The target was a YabP/YqfC family sporulation protein from Eubacteriales.

Target sequence: MTQVHFYDQTCVHVDGYRQIVSFDTTQVLLRCKKNMLVIEGNALRIASFDEAEITVRGDIAAVRWKVEEAEKHA

Starting antibody Fv, with heavy chain (HC) and light chain (LC) each numbered sequentially: VH: QVQLVESGGGLVQPGRSLRLSCAASGFTFSSHIMHWVRQVPGKGLEWVSGILNLQDLAVYADFVKGRFTIARDNAKNSLFLQMNSLRAEDTALYYCAKYSKIGGSDYYAMDVWGQGTTVTVSS VL: AIQMTQSPSSLSASVGDRVTITCRTSQTIDSYLNWYQQKPGKAPKLLIYDASSLQSGVPSRFSGSGYGTDFTLTISSLQPEDFATYFCQQDYVQRLAFGQGTKVEIK

The two are predicted to dock like this:
């Protein structure tokens, strides 16, 4: 189960992620069990992470589930 | 064209250090997590380490035990592996690999690998 | 770490044969399994991703299947250029892992 905790507008803590797949200062992409979690903002940085938990700091604008888009191949 | 070229391998004695480099071209290096993978005779492929694209935050295989440090210089499109306290079991061909979104999907994988650089640790 | 076990370690087969390679994991990895092909003297090449999806340029005689802990790579009609070693690799967690490899030799 993925849990997301906001600490004001400057920090997001995620429990239950699987992988960090991409990161820049405006977007952090986390793969979770079912979907991709997107953390959006400005001046984003990863304050800490381990195998299951991650803390992201910066100007946090949104956290959303990304609908997976898959290209089917013939 | 995406290319990865490893260098810095060689013959070294146990207990010594070696620094591997990987020169990247043909893509936006700073947008990609990067990996080192080694190929040990008799054991096949072993994942060594990965590094996030914009911070010096990294994960390591258990066998590394603090001896290796992965690093990157995004301004120079370069990935590094500092290998300290080398042991005979570290003898391998070392590859760097680019971690990328595959096709139009949200699936990521190591899609491009370099040719590798050989490290030999022996007395 | 997630343990990956391939079977068999090696096999010999004739051109035109159906070849099946299995990969078993120590815990569920859902569909987050890749297959790589490595020809002698070359770097590994991504063949199949997400258990069953073919990478661009991979012939349709290759197929992958599986979910959870048991995965299969199949070559429906073996060709001379398919002489190689095949590796499974999990991409379920941050720390990646490979199977020990399966060497396919053409008789």
């Amino acid at each position: 189960m993925t849990q997301v905790h906001f600490y004001d507008q400057t920090c997001v803590h995620v429990d239950g992620y699987r992988q960090i797949v991409s990161f820049d200062t405006t977007q952090v992409l986390l793969r979770c069990k079912k979907n991709m979690l997107v953390i959006e903002g400005n001046a984003l940085r990863i304050a800490s992470f381990d195998e299951a938990e991650i803390t992201v700091r910066g100007d946090i604008a949104a956290v959303r589930w990304k609908v997976e888009e898959a290209e089917k191949h013939a | 064209q995406v290319q990865l070229v490893e260098s810095g391998g060689g013959l070294v004695q146990p207990g010594r250090s070696l620094r591997l480099s990987c020169a990247a071209s043909g893509f936006t290096f700073s947008s990609h997590i990067m990996h080192w993978v080694r190929q040990v005779p008799g054991k096949g492929l072993e994942w060594v380490s990965g590094i996030l694209n914009l911070q010096d935050l990294a994960v390591y295989a258990d066998f590394v035990k603090g001896r290796f440090t992965i690093a990157r210089d995004n301004a120079k499109n370069s990935l590094f592996l500092q290998m300290n306290s080398l042991r005979a079991e570290d003898t391998a061909l070392y590859y760097c690999a680019k971690y990328s979104k595959i096709g139009g999907s949200d699936y990521y994988a190591m899609d491009v690998w370099g040719q590798g650089t050989t490290v030999t640790v022996s007395s | 770490a997630i343990q990956m076990t391939q079977s068999p370690s090696s096999l010999s087969a004739s051109v035109g044969d159906r070849v099946t390679i299995t990969c078993r994991t120590s815990q569920t990895i859902d569909s987050y399994l890749n297959w790589y092909q490595q020809k002698p003297g070359k770097a590994p090449k991504l063949l199949i991703y997400d258990a069953s999806s073919l990478q661009s340029g991979v012939p349709s005689r290759f197929s992958g299947s599986g979910y959870g802990t048991d995965f299969t790579l199949t070559i429906s009609s073996l060709q001379p250029e398919d002489f190689a070693t095949y590796f499974c690799q999990q991409d379920y967690v941050q720390r990646l892992a490979f199977g020990q490899g399966t060497k396919v030799e053409i008789k």

All structures and effects described here were computed, so they are plausible predictions that no measurement has verified.

The first trial was LC Q94V, in CDR-L3, where the glutamine lay against target I20 and hydrogen-bonded to its backbone. Relative to the starting design, the predicted interaction was neither stronger nor weaker, and the start remained the working design. Valine touched target Y17, Q19, I20 and E51 and made a backbone-to-backbone hydrogen bond with R18, which may have offset the lost side-chain bond.

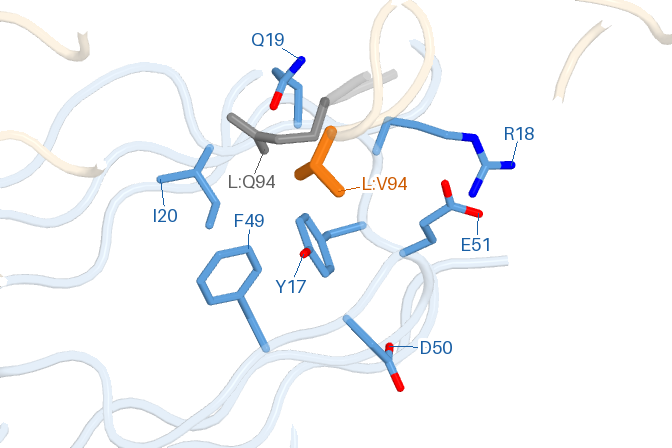
LC Q94V near target Y17, R18, Q19, I20 and E51, with the old side chain gray, the new one orange and target residues blue. Here and below, any dashes link polar atoms that lie close in one sampled model; only those that persist from model to model count as bonds in the text.

Trial 2 was HC V59T/D106N. In CDR-H2, V59 rested on target F49, while D106 in CDR-H3 formed a salt bridge with target K66. The computed association was disfavored relative to the working design. Both new residues kept their neighbors, but asparagine could not form the salt bridge and threonine brought a hydroxyl to a hydrophobic contact. Either could have been the cost.

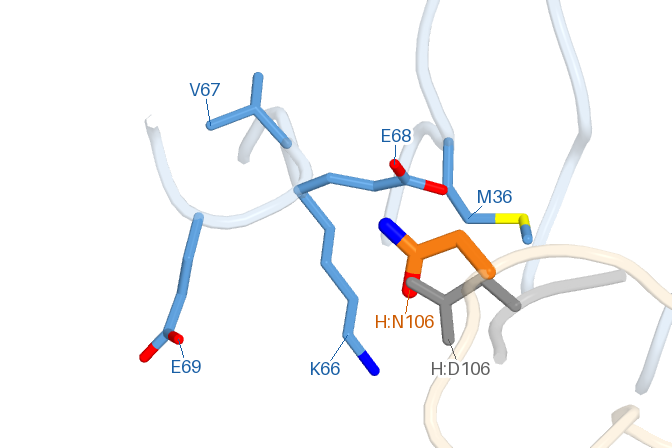
HC D106N with target M36, K66, E68 and E69.

Trial 3, LC Y92W/Q94F, revisited position 94 along with nearby Y92, which lay along target R18, hydrogen-bonded to it, and bonded to target R31 through its own backbone. The pair was predicted to weaken binding. Tryptophan reached target K33 but made no hydrogen bond to R18, and phenylalanine left target I20 for Q19. The extra aromatic surface apparently did not repay the lost polar contacts.

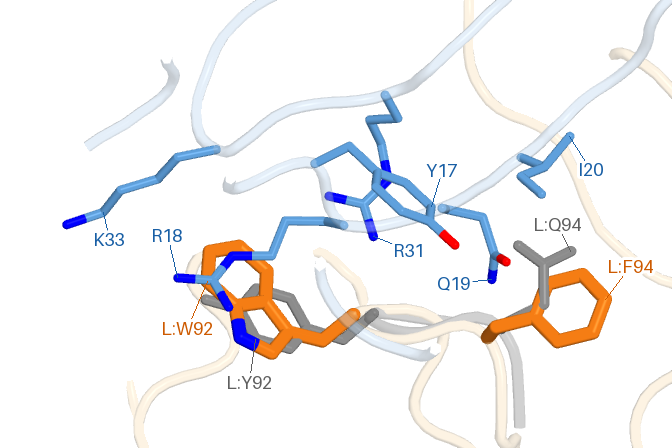
LC Y92W/Q94F with target R18, Q19, I20, R31 and K33.

Trial 4 combined HC K101D, at a CDR-H3 lysine close to the like charge of target K66, with LC Y92R, at the tyrosine on target R18. The modelled grip loosened. The aspartate found no steady partner, and the arginine set a positive charge against target R18, which probably outweighed any relief near K66.

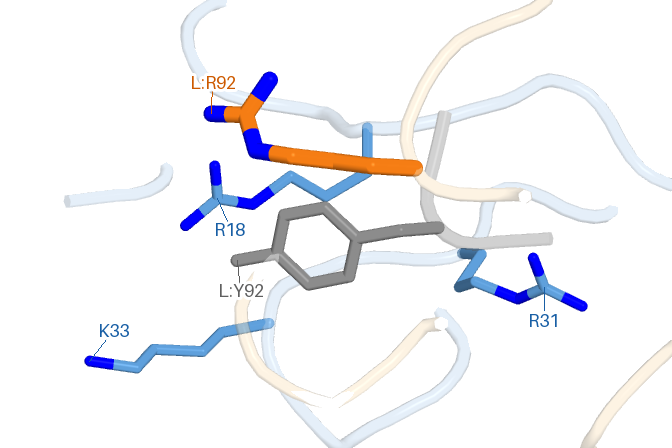
LC Y92R with target R18, R31 and K33.

Trial 5 was LC D30E/Y92R, pairing the same arginine with a mutation at the CDR-L1 aspartate that bridged to target K33. The prediction flagged a possible loss of affinity. Glutamate bridged to target R18 instead, while LC R92 still crowded that same positive residue. Repulsion there was a plausible common cause in both arginine trials, though Y92R was never tested alone.

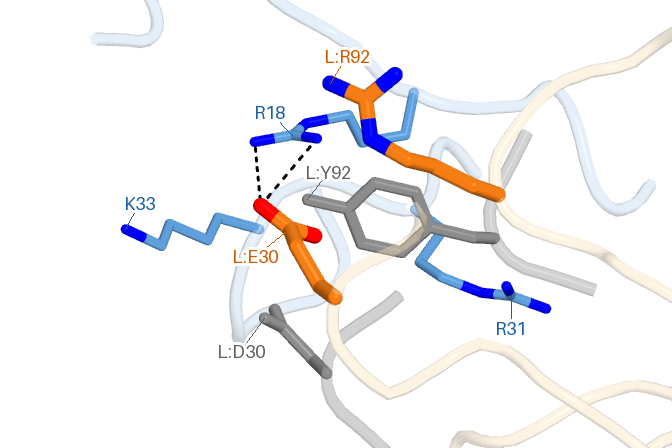
LC D30E/Y92R with target R18, R31 and K33.

Trial 6 joined HC L52F with LC D91N. The CDR-H2 leucine touched target I20, and the CDR-L3 aspartate held target Q19 through both side chain and backbone. The predicted outcome was a gain of affinity, and this became the working design. Phenylalanine spanned target I20 and F49, plausibly filling that hydrophobic patch better. Asparagine kept the bonds to Q19 and added one from its backbone to target R31. The credit could not be divided between them.

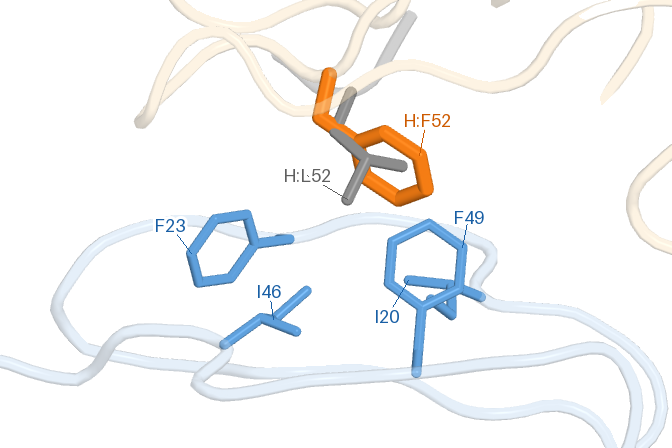
HC L52F with target I20, F23, I46 and F49.

Trial 7 was HC D106L with LC Y92W. The aspartate bridged to target K66, although it also sat near the acidic target E69, and the tyrosine still bonded to target R18. Relative to the working design, the predicted interaction was weaker. Leucine settled against target M36 and E68, and tryptophan against R18, R31 and K33. Each had traded a polar interaction for packing, seemingly a poor exchange on so charged a surface.

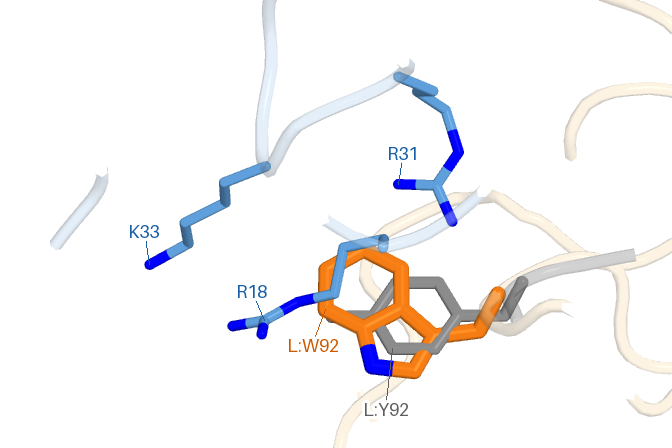
LC Y92W with target R18, R31 and K33.

Trial 8 paired HC D106W, again at the partner of target K66, with LC L96E, at a CDR-L3 leucine that only grazed target Q19. Association was predicted to be strongly disfavored. Tryptophan covered target M36, K66 and E68 without a salt bridge, and glutamate hydrogen-bonded to Q19. Besides the lost bridge, burying a charge where a leucine had been may have contributed.

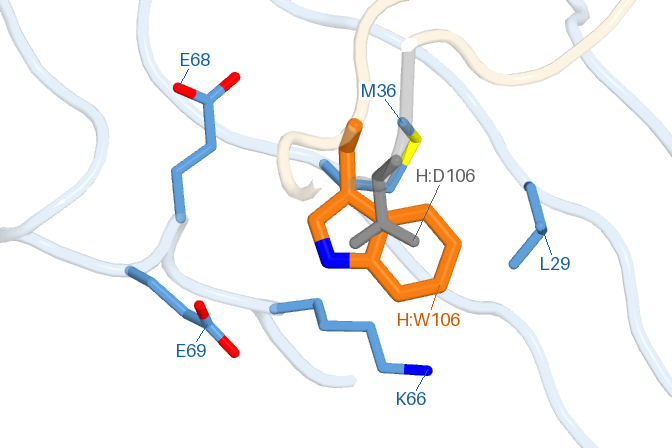
HC D106W with target L29, M36, K66, E68 and E69.

Trial 9 tested HC Q55Y alone. This CDR-H2 glutamine lay against target F23, R45 and I46 and hydrogen-bonded to the I46 backbone. The mutation weakened predicted binding. Tyrosine still touched F23 and R45 but lost I46 altogether, suggesting that the site wanted a slim side chain able to bond to the edge of that target strand.

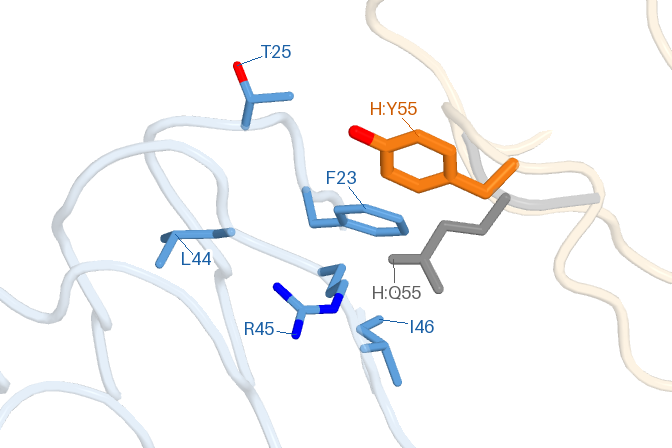
HC Q55Y with target F23, R45 and I46.

Trial 10 moved next door to HC L54F, where the leucine contacted target F23 and D24. The modelled grip neither tightened nor loosened, and the leucine stayed. Phenylalanine touched only F23, so the larger ring seemed to be tolerated without adding anything useful.

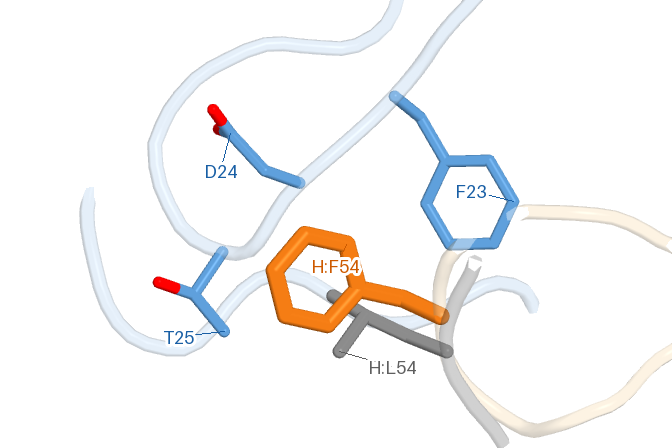
HC L54F with target F23, D24 and T25.

Trial 11, HC D106I/Y108S, changed both the partner of target K66 and a CDR-H3 tyrosine lying over target V21 and S22. The model pointed to a possible affinity loss. Isoleucine met target M36 and E68, serine made no lasting contact, and the pose shifted, with hydrogen bonds to target Q19 and the F23 backbone lost elsewhere. Removing a salt bridge and a ring together probably left the loop poorly anchored.

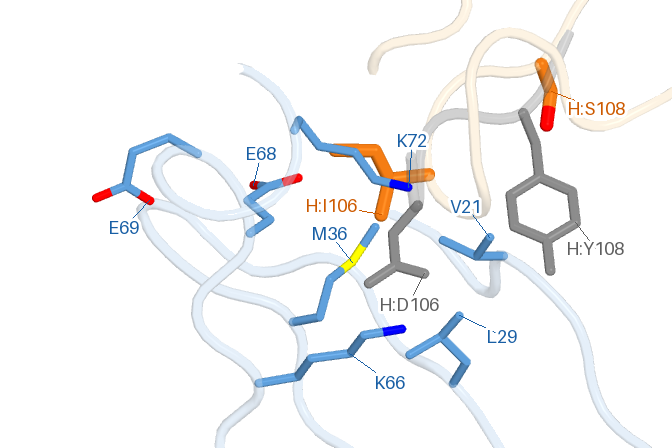
HC D106I/Y108S with target V21, L29, M36, K66, E68 and E69.

Trial 12 was LC N91E, at the asparagine that bonded to target Q19 and, through its backbone, to both Q19 and R31. The computed result was a gain of affinity, and the mutation joined the working design. Glutamate kept the side-chain bond to Q19 and the backbone bond to R31. Elsewhere, HC I33 and Y99 closed on target V21, and LC Y32 bonded to the target K33 backbone. Since the original aspartate carried the same charge, the longer reach may have let the neighboring loops seat better.

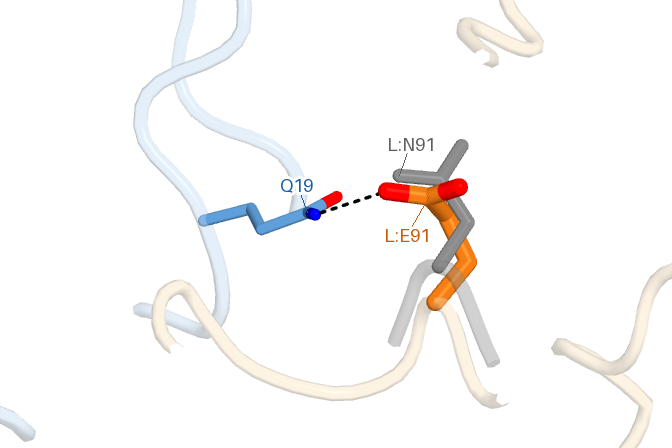
LC N91E with target Q19.

Trial 13 was HC L54F/Y99W, changing the leucine on target F23 and D24 and a CDR-H3 tyrosine that bonded to target Q19 and touched V21. The predicted interaction became weaker than in the working design. Phenylalanine extended to target T25, while tryptophan leaned on Q19 and bonded to the V21 backbone. Neither HC 99 nor LC E91 now hydrogen-bonded to Q19. As L54F had been neutral earlier, albeit in a different background, tryptophan was the likelier cause.

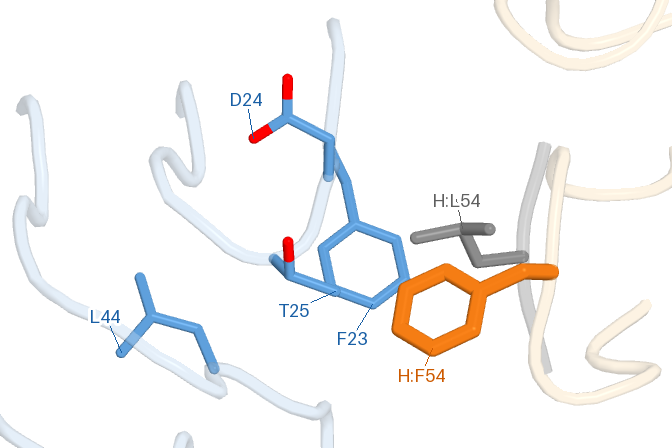
HC L54F with target F23, D24 and T25.

Trial 14 combined HC Q55E, at the glutamine bonded to the target I46 backbone, with LC Y92D, at the tyrosine on target R18. For this variant the computed association was disfavored. Aspartate formed salt bridges with target R18 and R31, but gave up the ring's packing. Glutamate, which cannot donate a hydrogen bond as an amide does, retained only target F23. The new charge pairs apparently did not cover these losses.

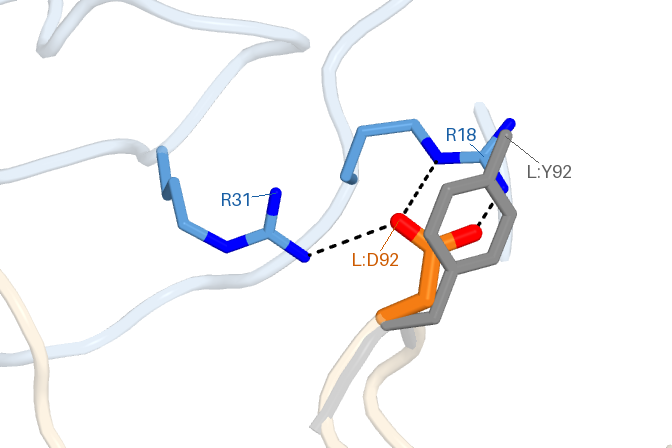
LC Y92D with target R18 and R31.

Trial 15 was LC D30N/Y32K, both in CDR-L1. The aspartate bridged to target K33, and the tyrosine lay against target R31 and bonded to the K33 backbone. The pair improved predicted binding and was carried forward. Asparagine now bonded to the K33 backbone, and lysine formed salt bridges with target E68 and E69, despite lying near the positive R31. The pose shifted, bringing HC D106 onto target L29 and LC Y92 onto R31 and K33, while HC F52 left F49. Engaging the acidic pair was an attractive explanation, but neither mutation was tested alone.

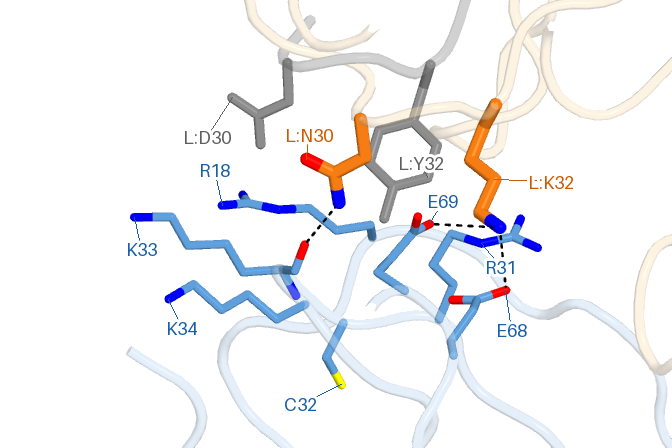
LC D30N/Y32K with target R31, K33, E68 and E69.

Trial 16 was HC L57T/D106G. The CDR-H2 leucine sat on target I46 and F49, and the aspartate now touched target L29 and M36 as well as bridging to K66. The modelled grip loosened sharply. Threonine reached only F49 and glycine held nothing steadily, so the drop probably reflected stripping hydrophobic contact and a salt bridge at once.

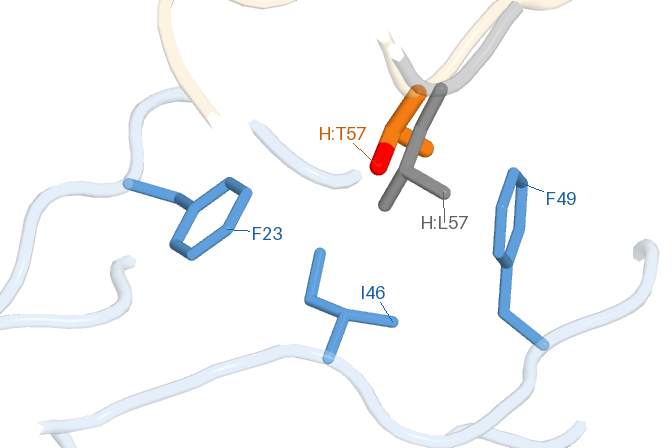
HC L57T with target F23, I46 and F49.

Trial 17, LC R95S, replaced a CDR-L3 arginine that formed a salt bridge with target E51. The prediction suggested little or no effect on affinity, and the arginine was retained. Serine had no stable contact with the target, implying that this bridge contributed little, perhaps because water competed for both charges.

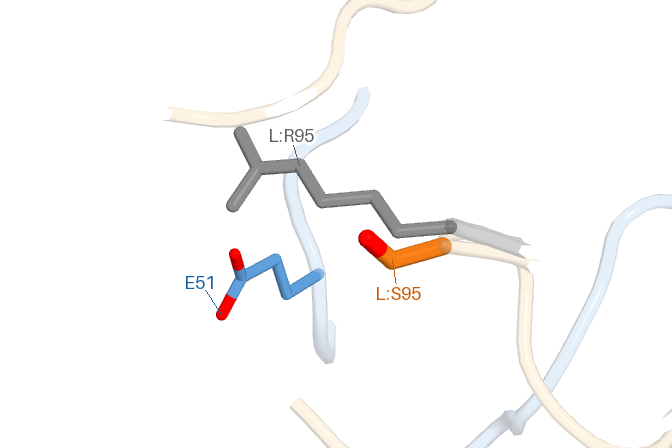
LC R95S with target E51.

Trial 18 was HC L54G/Q55E. The leucine contacted target F23 and D24, and the glutamine touched F23 and R45 and bonded to the I46 backbone. The predicted outcome was a loss of affinity. Neither new residue held the target steadily, and a restored hydrogen bond from HC N53 to the F23 backbone evidently did not compensate.

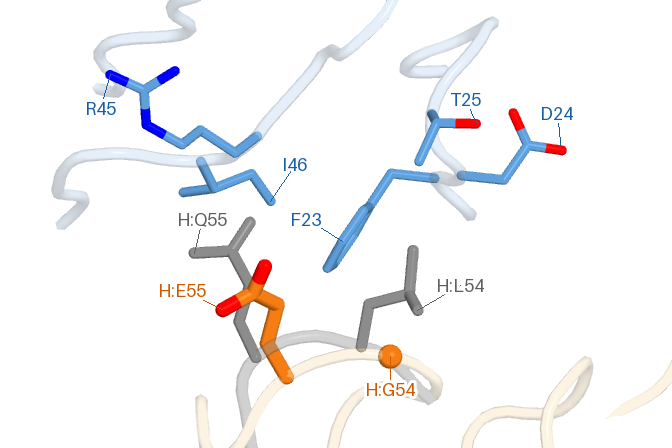
HC L54G/Q55E with target F23, D24, R45 and I46.

The best design overall was therefore that of trial 15, carrying HC L52F and LC D30N/Y32K/D91E, with position 91 reached by way of asparagine. It was predicted to bind far better than the start, with a confidently modelled interface.

Final sequence: VH: QVQLVESGGGLVQPGRSLRLSCAASGFTFSSHIMHWVRQVPGKGLEWVSGIFNLQDLAVYADFVKGRFTIARDNAKNSLFLQMNSLRAEDTALYYCAKYSKIGGSDYYAMDVWGQGTTVTVSS VL: AIQMTQSPSSLSASVGDRVTITCRTSQTINSKLNWYQQKPGKAPKLLIYDASSLQSGVPSRFSGSGYGTDFTLTISSLQPEDFATYFCQQEYVQRLAFGQGTKVEIK

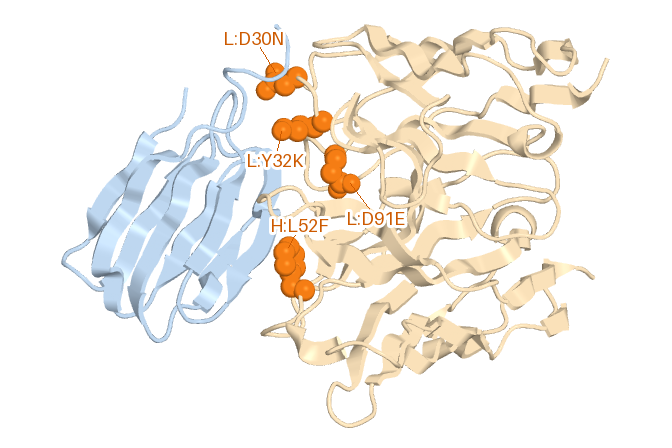
The whole final complex, with the target pale blue, the binder pale orange and side chains that differ from the start as orange spheres.

Taken together, the predictions favored a binder that met a hydrophobic patch with CDR-H2 and a charged surface with the light chain and CDR-H3. On the patch formed by target I20, F23, I46 and F49, they favored phenylalanine at HC 52, substantial hydrophobic side chains at HC 54 and 57, and valine at HC 59. Glutamine at HC 55, bonded to the target I46 backbone, outperformed tyrosine, and both variants with glutamate there also fell behind.

In CDR-H3, the preferred residues were tyrosine at HC 99 for target Q19, tyrosine at HC 108 over target V21 and S22, and aspartate at HC 106 for target K66. Every variant lacking that aspartate was predicted to bind less well, though each carried a second mutation. The same pattern and caveat applied to LC Y92, beside target R18, R31 and K33. Elsewhere on the light chain, the predictions favored glutamate at 91, and asparagine at 30 together with lysine at 32, facing the target K33 backbone and the E68 and E69 pair. In the final model, LC S31, D50 and Y67 also met target E69, K72 and H73, respectively, but were never varied. LC 94 tolerated valine and LC 95 serine.

The predictions argued against placing a positive charge beside target R18, exchanging well-placed polar groups for bulk, and trimming contact residues to glycine. Salt bridges were of unequal value, and their presence alone did not make a design better.